Interviewer: How does a small protein cover exposed hydrophobic side chains while accommodating the polar and charged groups among them? That is the problem posed by this site on a bacterial SOUL heme-binding protein.

The target is: MRLAMITFGFLLVAQTVRAYESAYPMTEVGVCEIKTLPAGVVLRARSEKEYFRENNGLFRKLFEAIQQNQVPMTTPVEAGIRPGTMVFYLDPKSAERSDLRLGGGVERLERKERVVASVGIRGGYSKESFAENSETIEKWLKEQAGWRRVGEPYAVYWNSPFVIWFLKRSEVHLPVEKVELDSTQQR

The starting minibinder, 67 residues long, is: MDPLVRALLIGFQIGFDAKEVAEEGREAGKLPFLKEAVKQAIEIEQDPEMKARWKELLREIEKLERQ

Co-folded model of the target and the binder:
């Protein structure tokens, strides 16, 4: 009886996750890579304080916005650290809407295509994990000819609460831009 | 799973407090669905610290059920 109940629960969660809208592909755990993030539309909440002190308030603002507008939550969630921000990507249908009712502290933004250095992490939602993996991706980037950092690192949270529950995932992204190498230096 | 309940569970995993998640679930009329989802999360959670957080959320839900 308990085994059958657990099996039933897994099937329901698996079906829900398959319908879950995703803004871009994950970076595999333990991999560092350069990847291009597509253009998209987001909702952003902001705080004057650091993210790890304000994450409840940031999430509340965004949760209330998607609830009020009947917008599905997508994955991933992006978290800027200083100042604290949280970002939800809109699914394509919601991105086309002009009738969103947003409370104070939430704004709709269009994002252009952009390039990041990204490290994939199992788990990794703490301030300490963010610091460690920021250092990792920063060191890795220094070894990548033709790229330079252009922004602050931020966290990316891929969690989905059941399907593949043993694969909790996060990333740290470091905004980058291409640097053209001088041909005399390549020698 | 109900889309609102799913969003609340994700928010809880990334740091939304147990009391606030439970209150949002109640205000949305989703407390029974949230409760069942949390029970399932407890059954399958492998991380002891996160499992304790799920149990805290269950306790907050049960407190609200007694009101």
């Amino acid at each position: 009886m308990r085994l059958a109940m657990i099996t039933f629960g897994f099937l329901l969660v698996a079906q829900t996750v398959r319908a879950y809208e995703s803004a871009y592909p994950m970076t595999e755990v333990g991999v560092c890579e350069i990847k291009t993030l597509p253009a998209g539309v987001v909702l952003r909440a902001r705080s004057e304080k650091e993210y790890f002190r304000e994450n409840n308030g940031l999430f509340r603002k965004l949760f209330e916005a998607i609830q009020q507008n009947q917008v599905p939550m997508t994955t991933p969630v992006e978290a800027g650290i200083r100042p604290g921000t949280m970002v939800f990507y809109l699914d394509p249908k919601s991105a086309e809407r002009s009738d969103l009712r947003l409370g104070g502290g939430v704004e709709r933004l269009e994002r252009k295509e952009r390039v990041v250095a990204s490290v994939g992490i199992r788990g990794g939602y703490s301030k300490e994990s963010f610091a460690e993996n920021s250092e990792t991706i920063e060191k890795w980037l220094k070894e990548q000819a033709g790229w330079r950092r252009v922004g602050e690192p931020y966290a990316v949270y891929w969690n989905s609460p059941f399907v593949i529950w043993f694969l909790k995932r996060s990333e740290v992204h470091l905004p980058v831009e291409k640097v053209e190498l001088d041909s005399t230096q390549q020698r | 799973m109900d889309p609102l309940v799913r969003a609340l569970l994700i928010g809880f995993q990334i740091g939304f407090d147990a009391k606030e998640v439970a209150e949002e679930g109640r205000e949305a009329g989703k407390l029974p669905f949230l409760k069942e989802a949390v029970k399932q999360a407890i059954e399958i959670e492998q991380d002891p610290e996160m499992k304790a957080r799920w149990k805290e959320l269950l306790r907050e839900i049960e407190k609200l059920e007694r009101q």

Designer: Every structure and effect here is a computed prediction, with no lab measurement behind it. Each round is compared with the baseline, the best design so far.

Interviewer: Weaker or stronger: the binder with Ala7 to Leu and Asp17 to Leu?

Designer: Weaker, the prediction says. In the baseline, Ala7 in the first helix rests against the target's Phe63 and Met73, and Asp17 in the following loop hydrogen bonds to the target's Asn56. The variant has no reliable placement. Crowding or lost hydrogen bonding could be responsible, but neither swap is isolated.

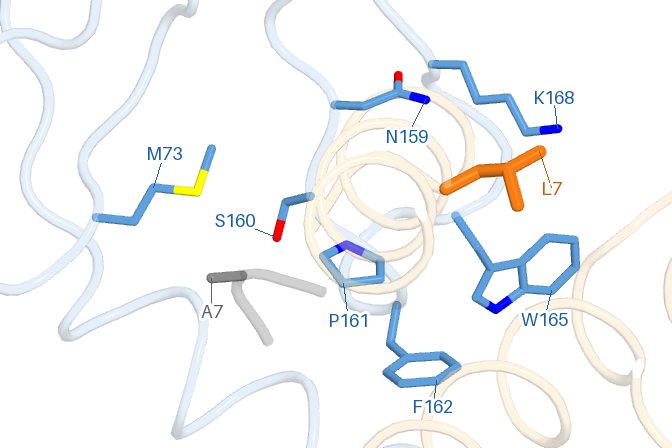
Ala7 to Leu, overlaid on the earlier pose, with the old side chain gray, the new one orange and target residues, including Met73 and Pro161, blue. The close-ups each come from a single predicted structure, whose polar contacts are dashed; the description keeps to bonds found in a majority of the models.

Interviewer: Should I expect Met1 to Phe with Ile14 to Val to boost binding?

Designer: No, expect a decline. Met1 has no lasting contact, but Ile14 in the first helix lies against the target's Met86 and Tyr157. Shorter valine may fill that space less well, though the variant's position is uncertain and either swap could matter.

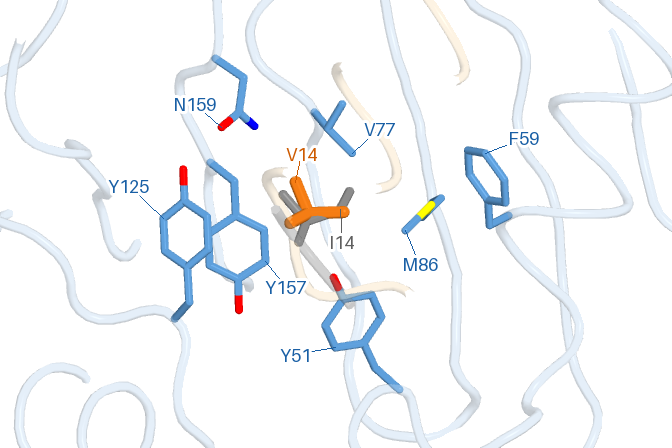
Ile14 to Val, with target residues including Val77, Met86 and Tyr157.

Interviewer: Is Leu9 to Gln with Asp17 to Gly predicted to improve on the baseline?

Designer: No, it is a step backward, with no dependable bound arrangement. Leu9 makes no consistent contact. Glycine removes the side chain that Asp17 offers the target's Asn56 and may loosen the loop, but the two effects cannot be separated.

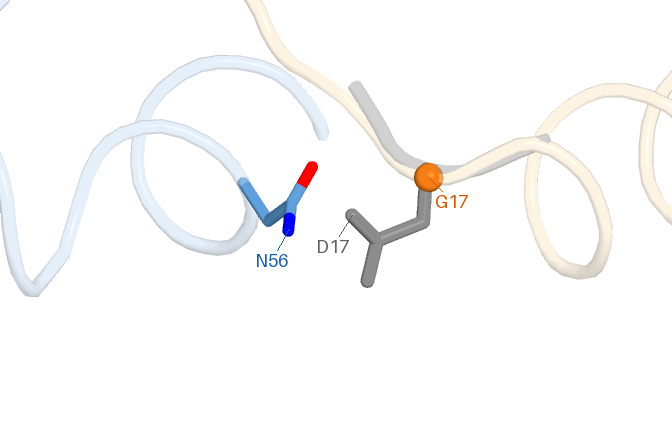
Asp17 to Gly, overlaid on the earlier pose beside the target's Asn56.

Interviewer: Where does Glu24 to Leu land relative to the baseline?

Designer: Far above it in predicted binding, so it becomes the baseline. Glu24, in the second helix, forms a salt bridge with the target's Arg60 and touches its Phe63, but sits near its negatively charged Glu64. Leucine nestles against the target's Phe59, Arg60 and Phe63, while the binder's Arg6 gains a salt bridge to the target's Glu21. Better hydrophobic cover and relief from repulsion probably outweigh the lost charge pair.

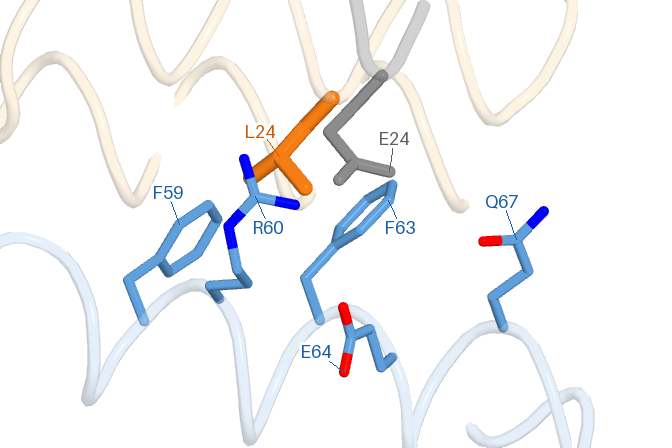
Glu24 to Leu, with target residues including Phe59, Arg60, Phe63 and Glu64.

Interviewer: Is the binder weaker or stronger with Ala7 to Lys?

Designer: Far weaker in the prediction, which finds no convincing placement. Alanine's methyl group fits against the target's Phe63 and Met73, a hydrophobic spot that probably cannot house a long, charged side chain.

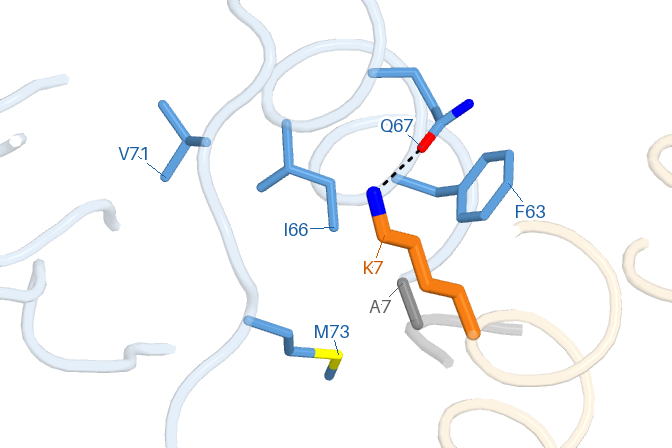
Ala7 to Lys, with target residues including Phe63, Ile66 and Met73.

Interviewer: Should I expect a boost from Ala7 to Arg?

Designer: No, expect a steep decline. Arginine touches the target's Phe63 and Ile66 and hydrogen bonds to its Gln67, but leaves its Met73. The binder shifts, and its Leu4, Arg6 and Phe16 each lose a contact. The likely lesson is that a new hydrogen bond cannot pay for disturbing the wider fit.

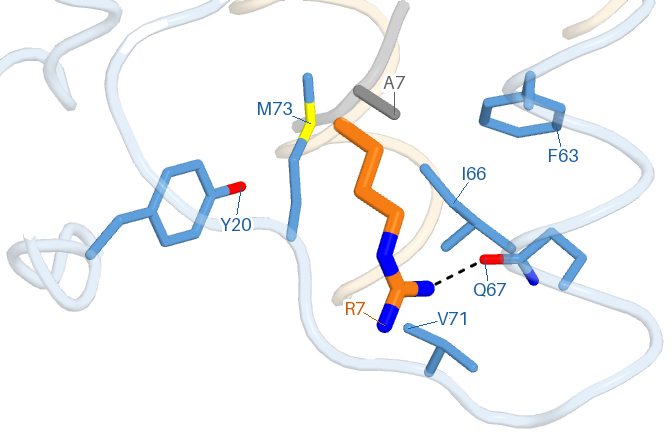
Ala7 to Arg, with target residues including Phe63, Ile66 and Gln67.

Interviewer: Is Pro3 to Val with Ala41 to Met a predicted improvement?

Designer: Yes, and both swaps carry forward. Val3 in the first helix meets the target's Gln70, where proline had no regular partner. In the third helix, Ala41 only grazes the target's Trp165, whereas methionine leans on its Pro161. The binder's Ala7 also gains the target's Ile66. Added packing may explain the gain, but neither swap earns the credit alone.

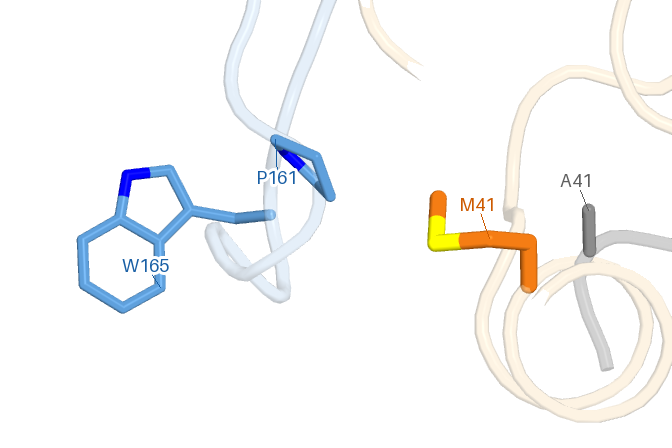
Ala41 to Met, with the target's Pro161 and Trp165.

Interviewer: Where does Phe16 to Ile land?

Designer: Above the baseline in predicted binding, and it is kept. This loop position retains the target's Asn55, Asn56 and Phe59 while giving up its Met86. The binder's Asp17 and Glu20 now settle against that same Asn56, although its Met41 leaves the target's Pro161. A more compact hydrophobic side chain may let the loop sit more snugly.

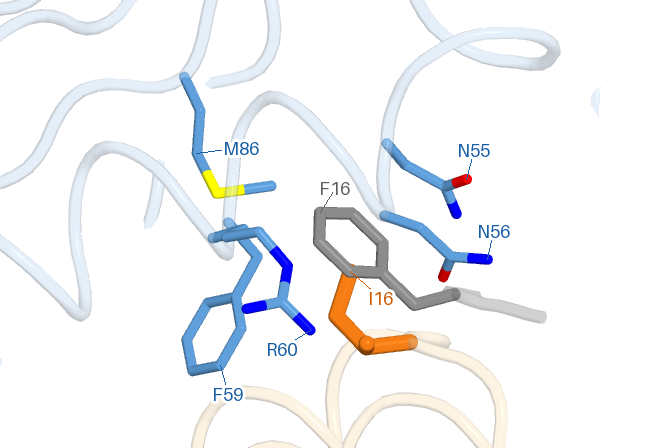
Phe16 to Ile, with target residues including Asn55, Asn56 and Phe59.

Interviewer: Weaker or stronger with Met41 to Glu?

Designer: Neither, by prediction, so the baseline stays. Met41 now has no firm contact. Glutamate touches the target's Phe162 and hydrogen bonds to its backbone. Among other changes, the binder's Glu45 pairs with the target's Lys168, and its Ile10 loses the target's Asn159. The new polar contacts bring no evident net benefit.

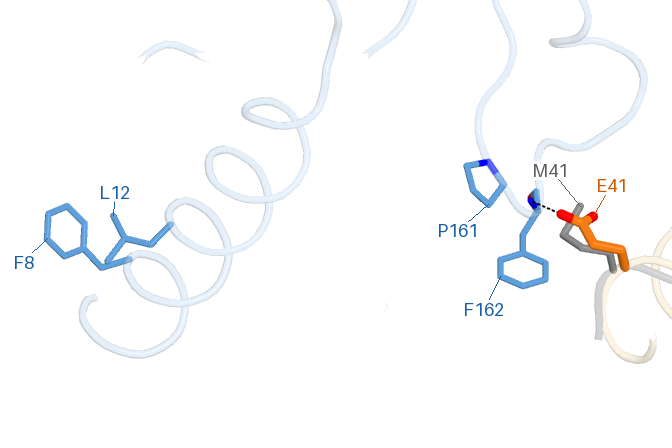
Met41 to Glu, with target residues including Pro161 and Phe162.

Interviewer: Should Ile44 to Gly boost binding?

Designer: No, expect no change. Ile44 in the third helix rests on the target's Ile164, which glycine only brushes. The binder's Arg6 gains a hydrogen bond to the backbone of the target's Met73. Either that compensates or the isoleucine contributes little.

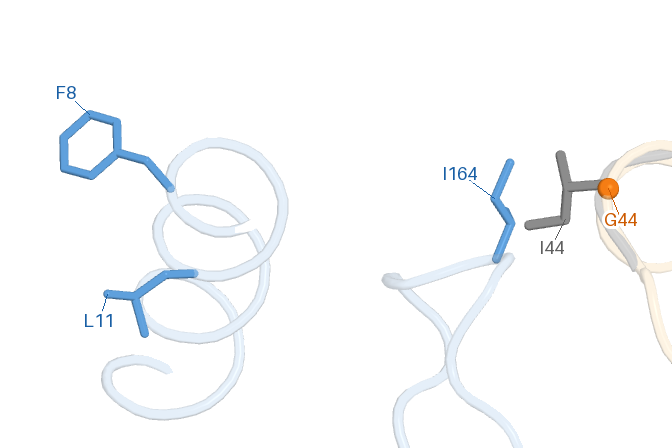
Ile44 to Gly, with the target's Phe8, Leu11 and Ile164.

Interviewer: Is Gln13 to Arg predicted to beat the baseline?

Designer: No, they are roughly equal. Gln13 in the first helix touches the target's Leu167. Arginine instead lies along the target's Asn159 and Pro161 and hydrogen bonds to the backbone of its Ser160. This looks like an even trade between contacts with the target's loop residues.

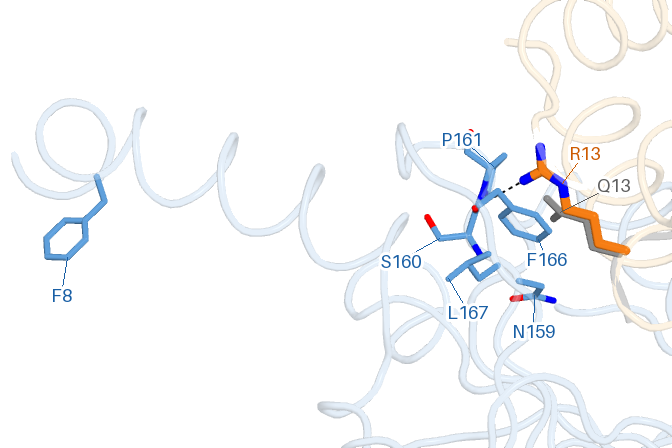
Gln13 to Arg, with target residues including Asn159, Ser160, Pro161 and Leu167.

Interviewer: Where does Arg6 to Ile stand against the baseline?

Designer: On par, as modelled. Both side chains reach from the first helix to the target's Tyr20 and Pro161, and the binder's Val3 picks up the target's Pro72. Packing at position 6 seems to be enough without the positive charge.

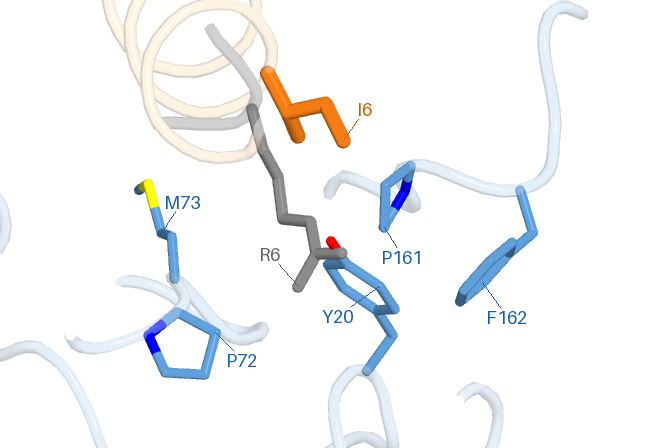
Arg6 to Ile, with target residues including Tyr20 and Pro161.

Interviewer: Does Val3 to Met make binding weaker or stronger?

Designer: Neither, according to the prediction. In this baseline, valine only skims the target's Ile66, Gln70, Val71 and Pro72. Methionine makes fuller contact with the last three, but the cost of ordering a flexible side chain may offset that.

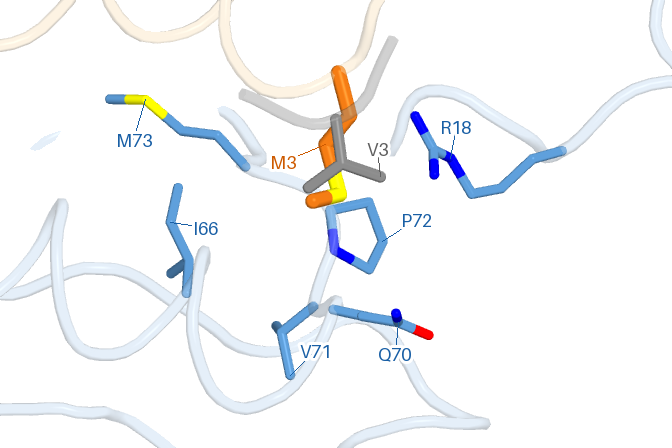
Val3 to Met, with target residues including Gln70, Val71 and Pro72.

Interviewer: Should I expect tighter binding from Leu4 to Tyr?

Designer: No, expect about the same. Leu4 in the first helix already covers the target's Phe63, Ile66 and Gln67. Tyrosine keeps those, adds the target's Gln70 and hydrogen bonds to its backbone at Ile66 and Val71. Those bonds may merely replace ones made with water.

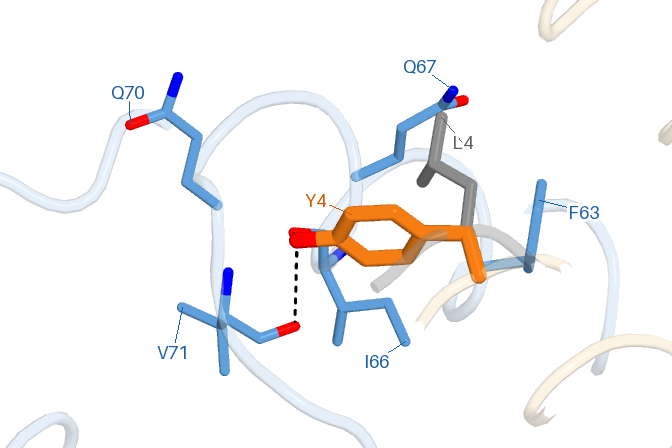
Leu4 to Tyr, with target residues including Phe63, Ile66 and Val71.

Interviewer: Does the prediction make Met41 to Gln with Leu57 to Ala an improvement?

Designer: No, it is roughly level. Glutamine reaches the target's Phe162, while position 57, in the fourth helix, has no steady partner either way. The binder's Leu8 gains the target's Phe59, and its Ile10 loses the target's Asn159. The swaps could each be neutral or could cancel.

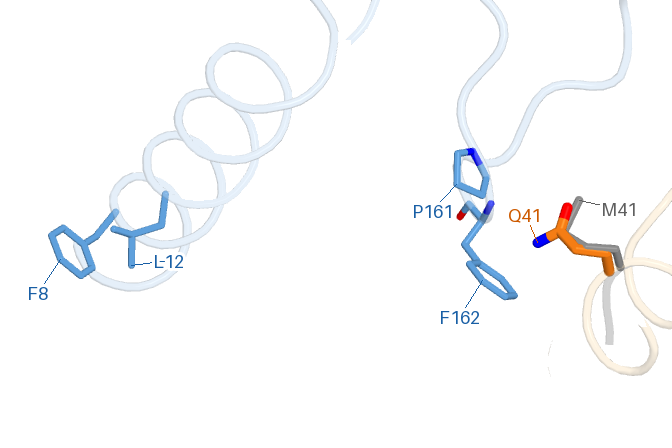
Met41 to Gln, with target residues including Pro161 and Phe162.

Interviewer: Where does Ile44 to Leu land?

Designer: On par in predicted binding. Its contact moves from the target's Ile164 to its Phe162. Since glycine is tolerated too, this position probably bears little of the load.

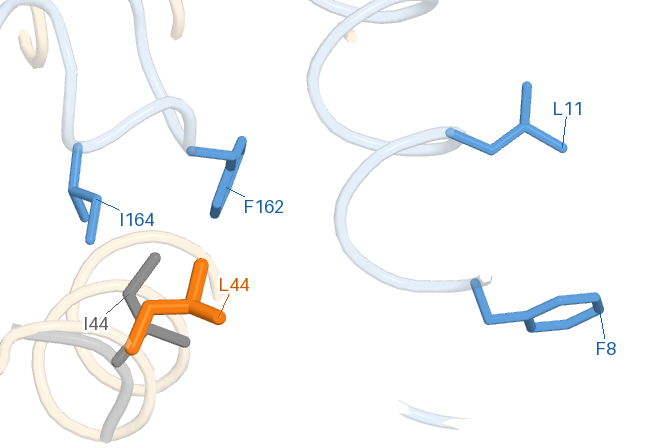
Ile44 to Leu, with target residues including Phe162 and Ile164.

Interviewer: Weaker or stronger: the binder with Ala37 to Val?

Designer: Neither, as computed. This third-helix position makes no persistent target contact with either side chain. The binder's Ile10 loses the target's Asn159, at no apparent cost.

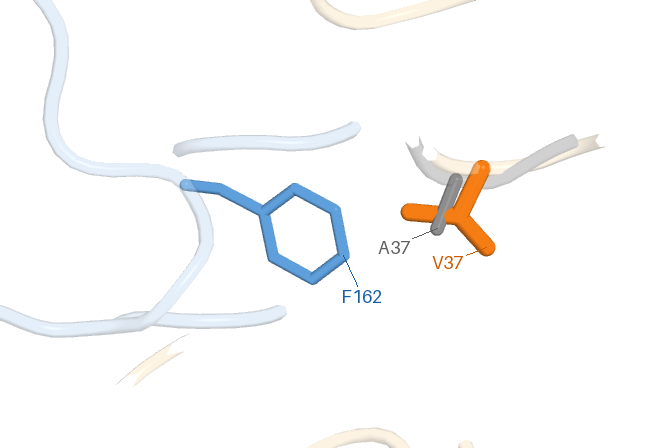
Ala37 to Val, with the target's Phe162.

Interviewer: Is a boost likely from Gln40 to Tyr?

Designer: No, expect no change. Gln40, also in the third helix, just grazes the target's Leu12, and tyrosine finds no stable partner. The binder's Arg6 and Met41 regain the target's Glu21 and Pro161 respectively, but the contacts do not explain why that brings no gain.

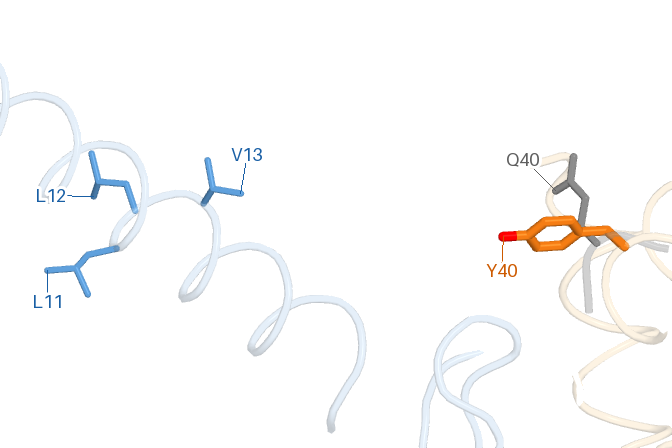
Gln40 to Tyr, with the target's Leu11, Leu12 and Val13.

Interviewer: Which design ranks best overall?

Designer: The one carrying Pro3 to Val, Phe16 to Ile, Glu24 to Leu and Ala41 to Met. Its predicted binding is far better than the start's, and its interface is modelled with confidence.

Its sequence is: MDVLVRALLIGFQIGIDAKEVAELGREAGKLPFLKEAVKQMIEIEQDPEMKARWKELLREIEKLERQ

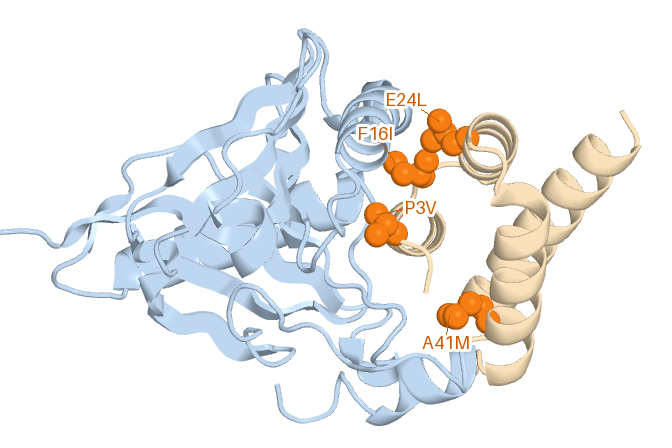
The whole final complex, with the target pale blue, the binder pale orange and side chains that differ from the start as orange spheres.

Interviewer: What does this target want from a binder?

Designer: The predictions favor hydrophobic cover around the target's Phe59 and Phe63, supplied by the binder's Leu4, Ala7, Leu8, Ile16, Leu24 and Ala28. The clearest preferences are leucine over glutamate at 24, isoleucine over phenylalanine at 16, and small alanine at 7. The binder's Ile10 and Ile14 extend that cover to the target's Met73, Met86 and Tyr157. Polar partners complete it: the binder's Asp17 hydrogen bonds to the target's Asn56, and its Glu20 and Glu27 pair with the target's Arg60.

The binder's Val3 and Met41 are favored as a pair, though each tolerates replacement, as do positions 4, 6, 13 and 44. The predictions argue against long, charged side chains at 7 and an acid at 24, beside the target's Glu64. More tentatively, since those swaps come paired with others, they discourage shortening the binder's Ile14 or giving up its Asp17.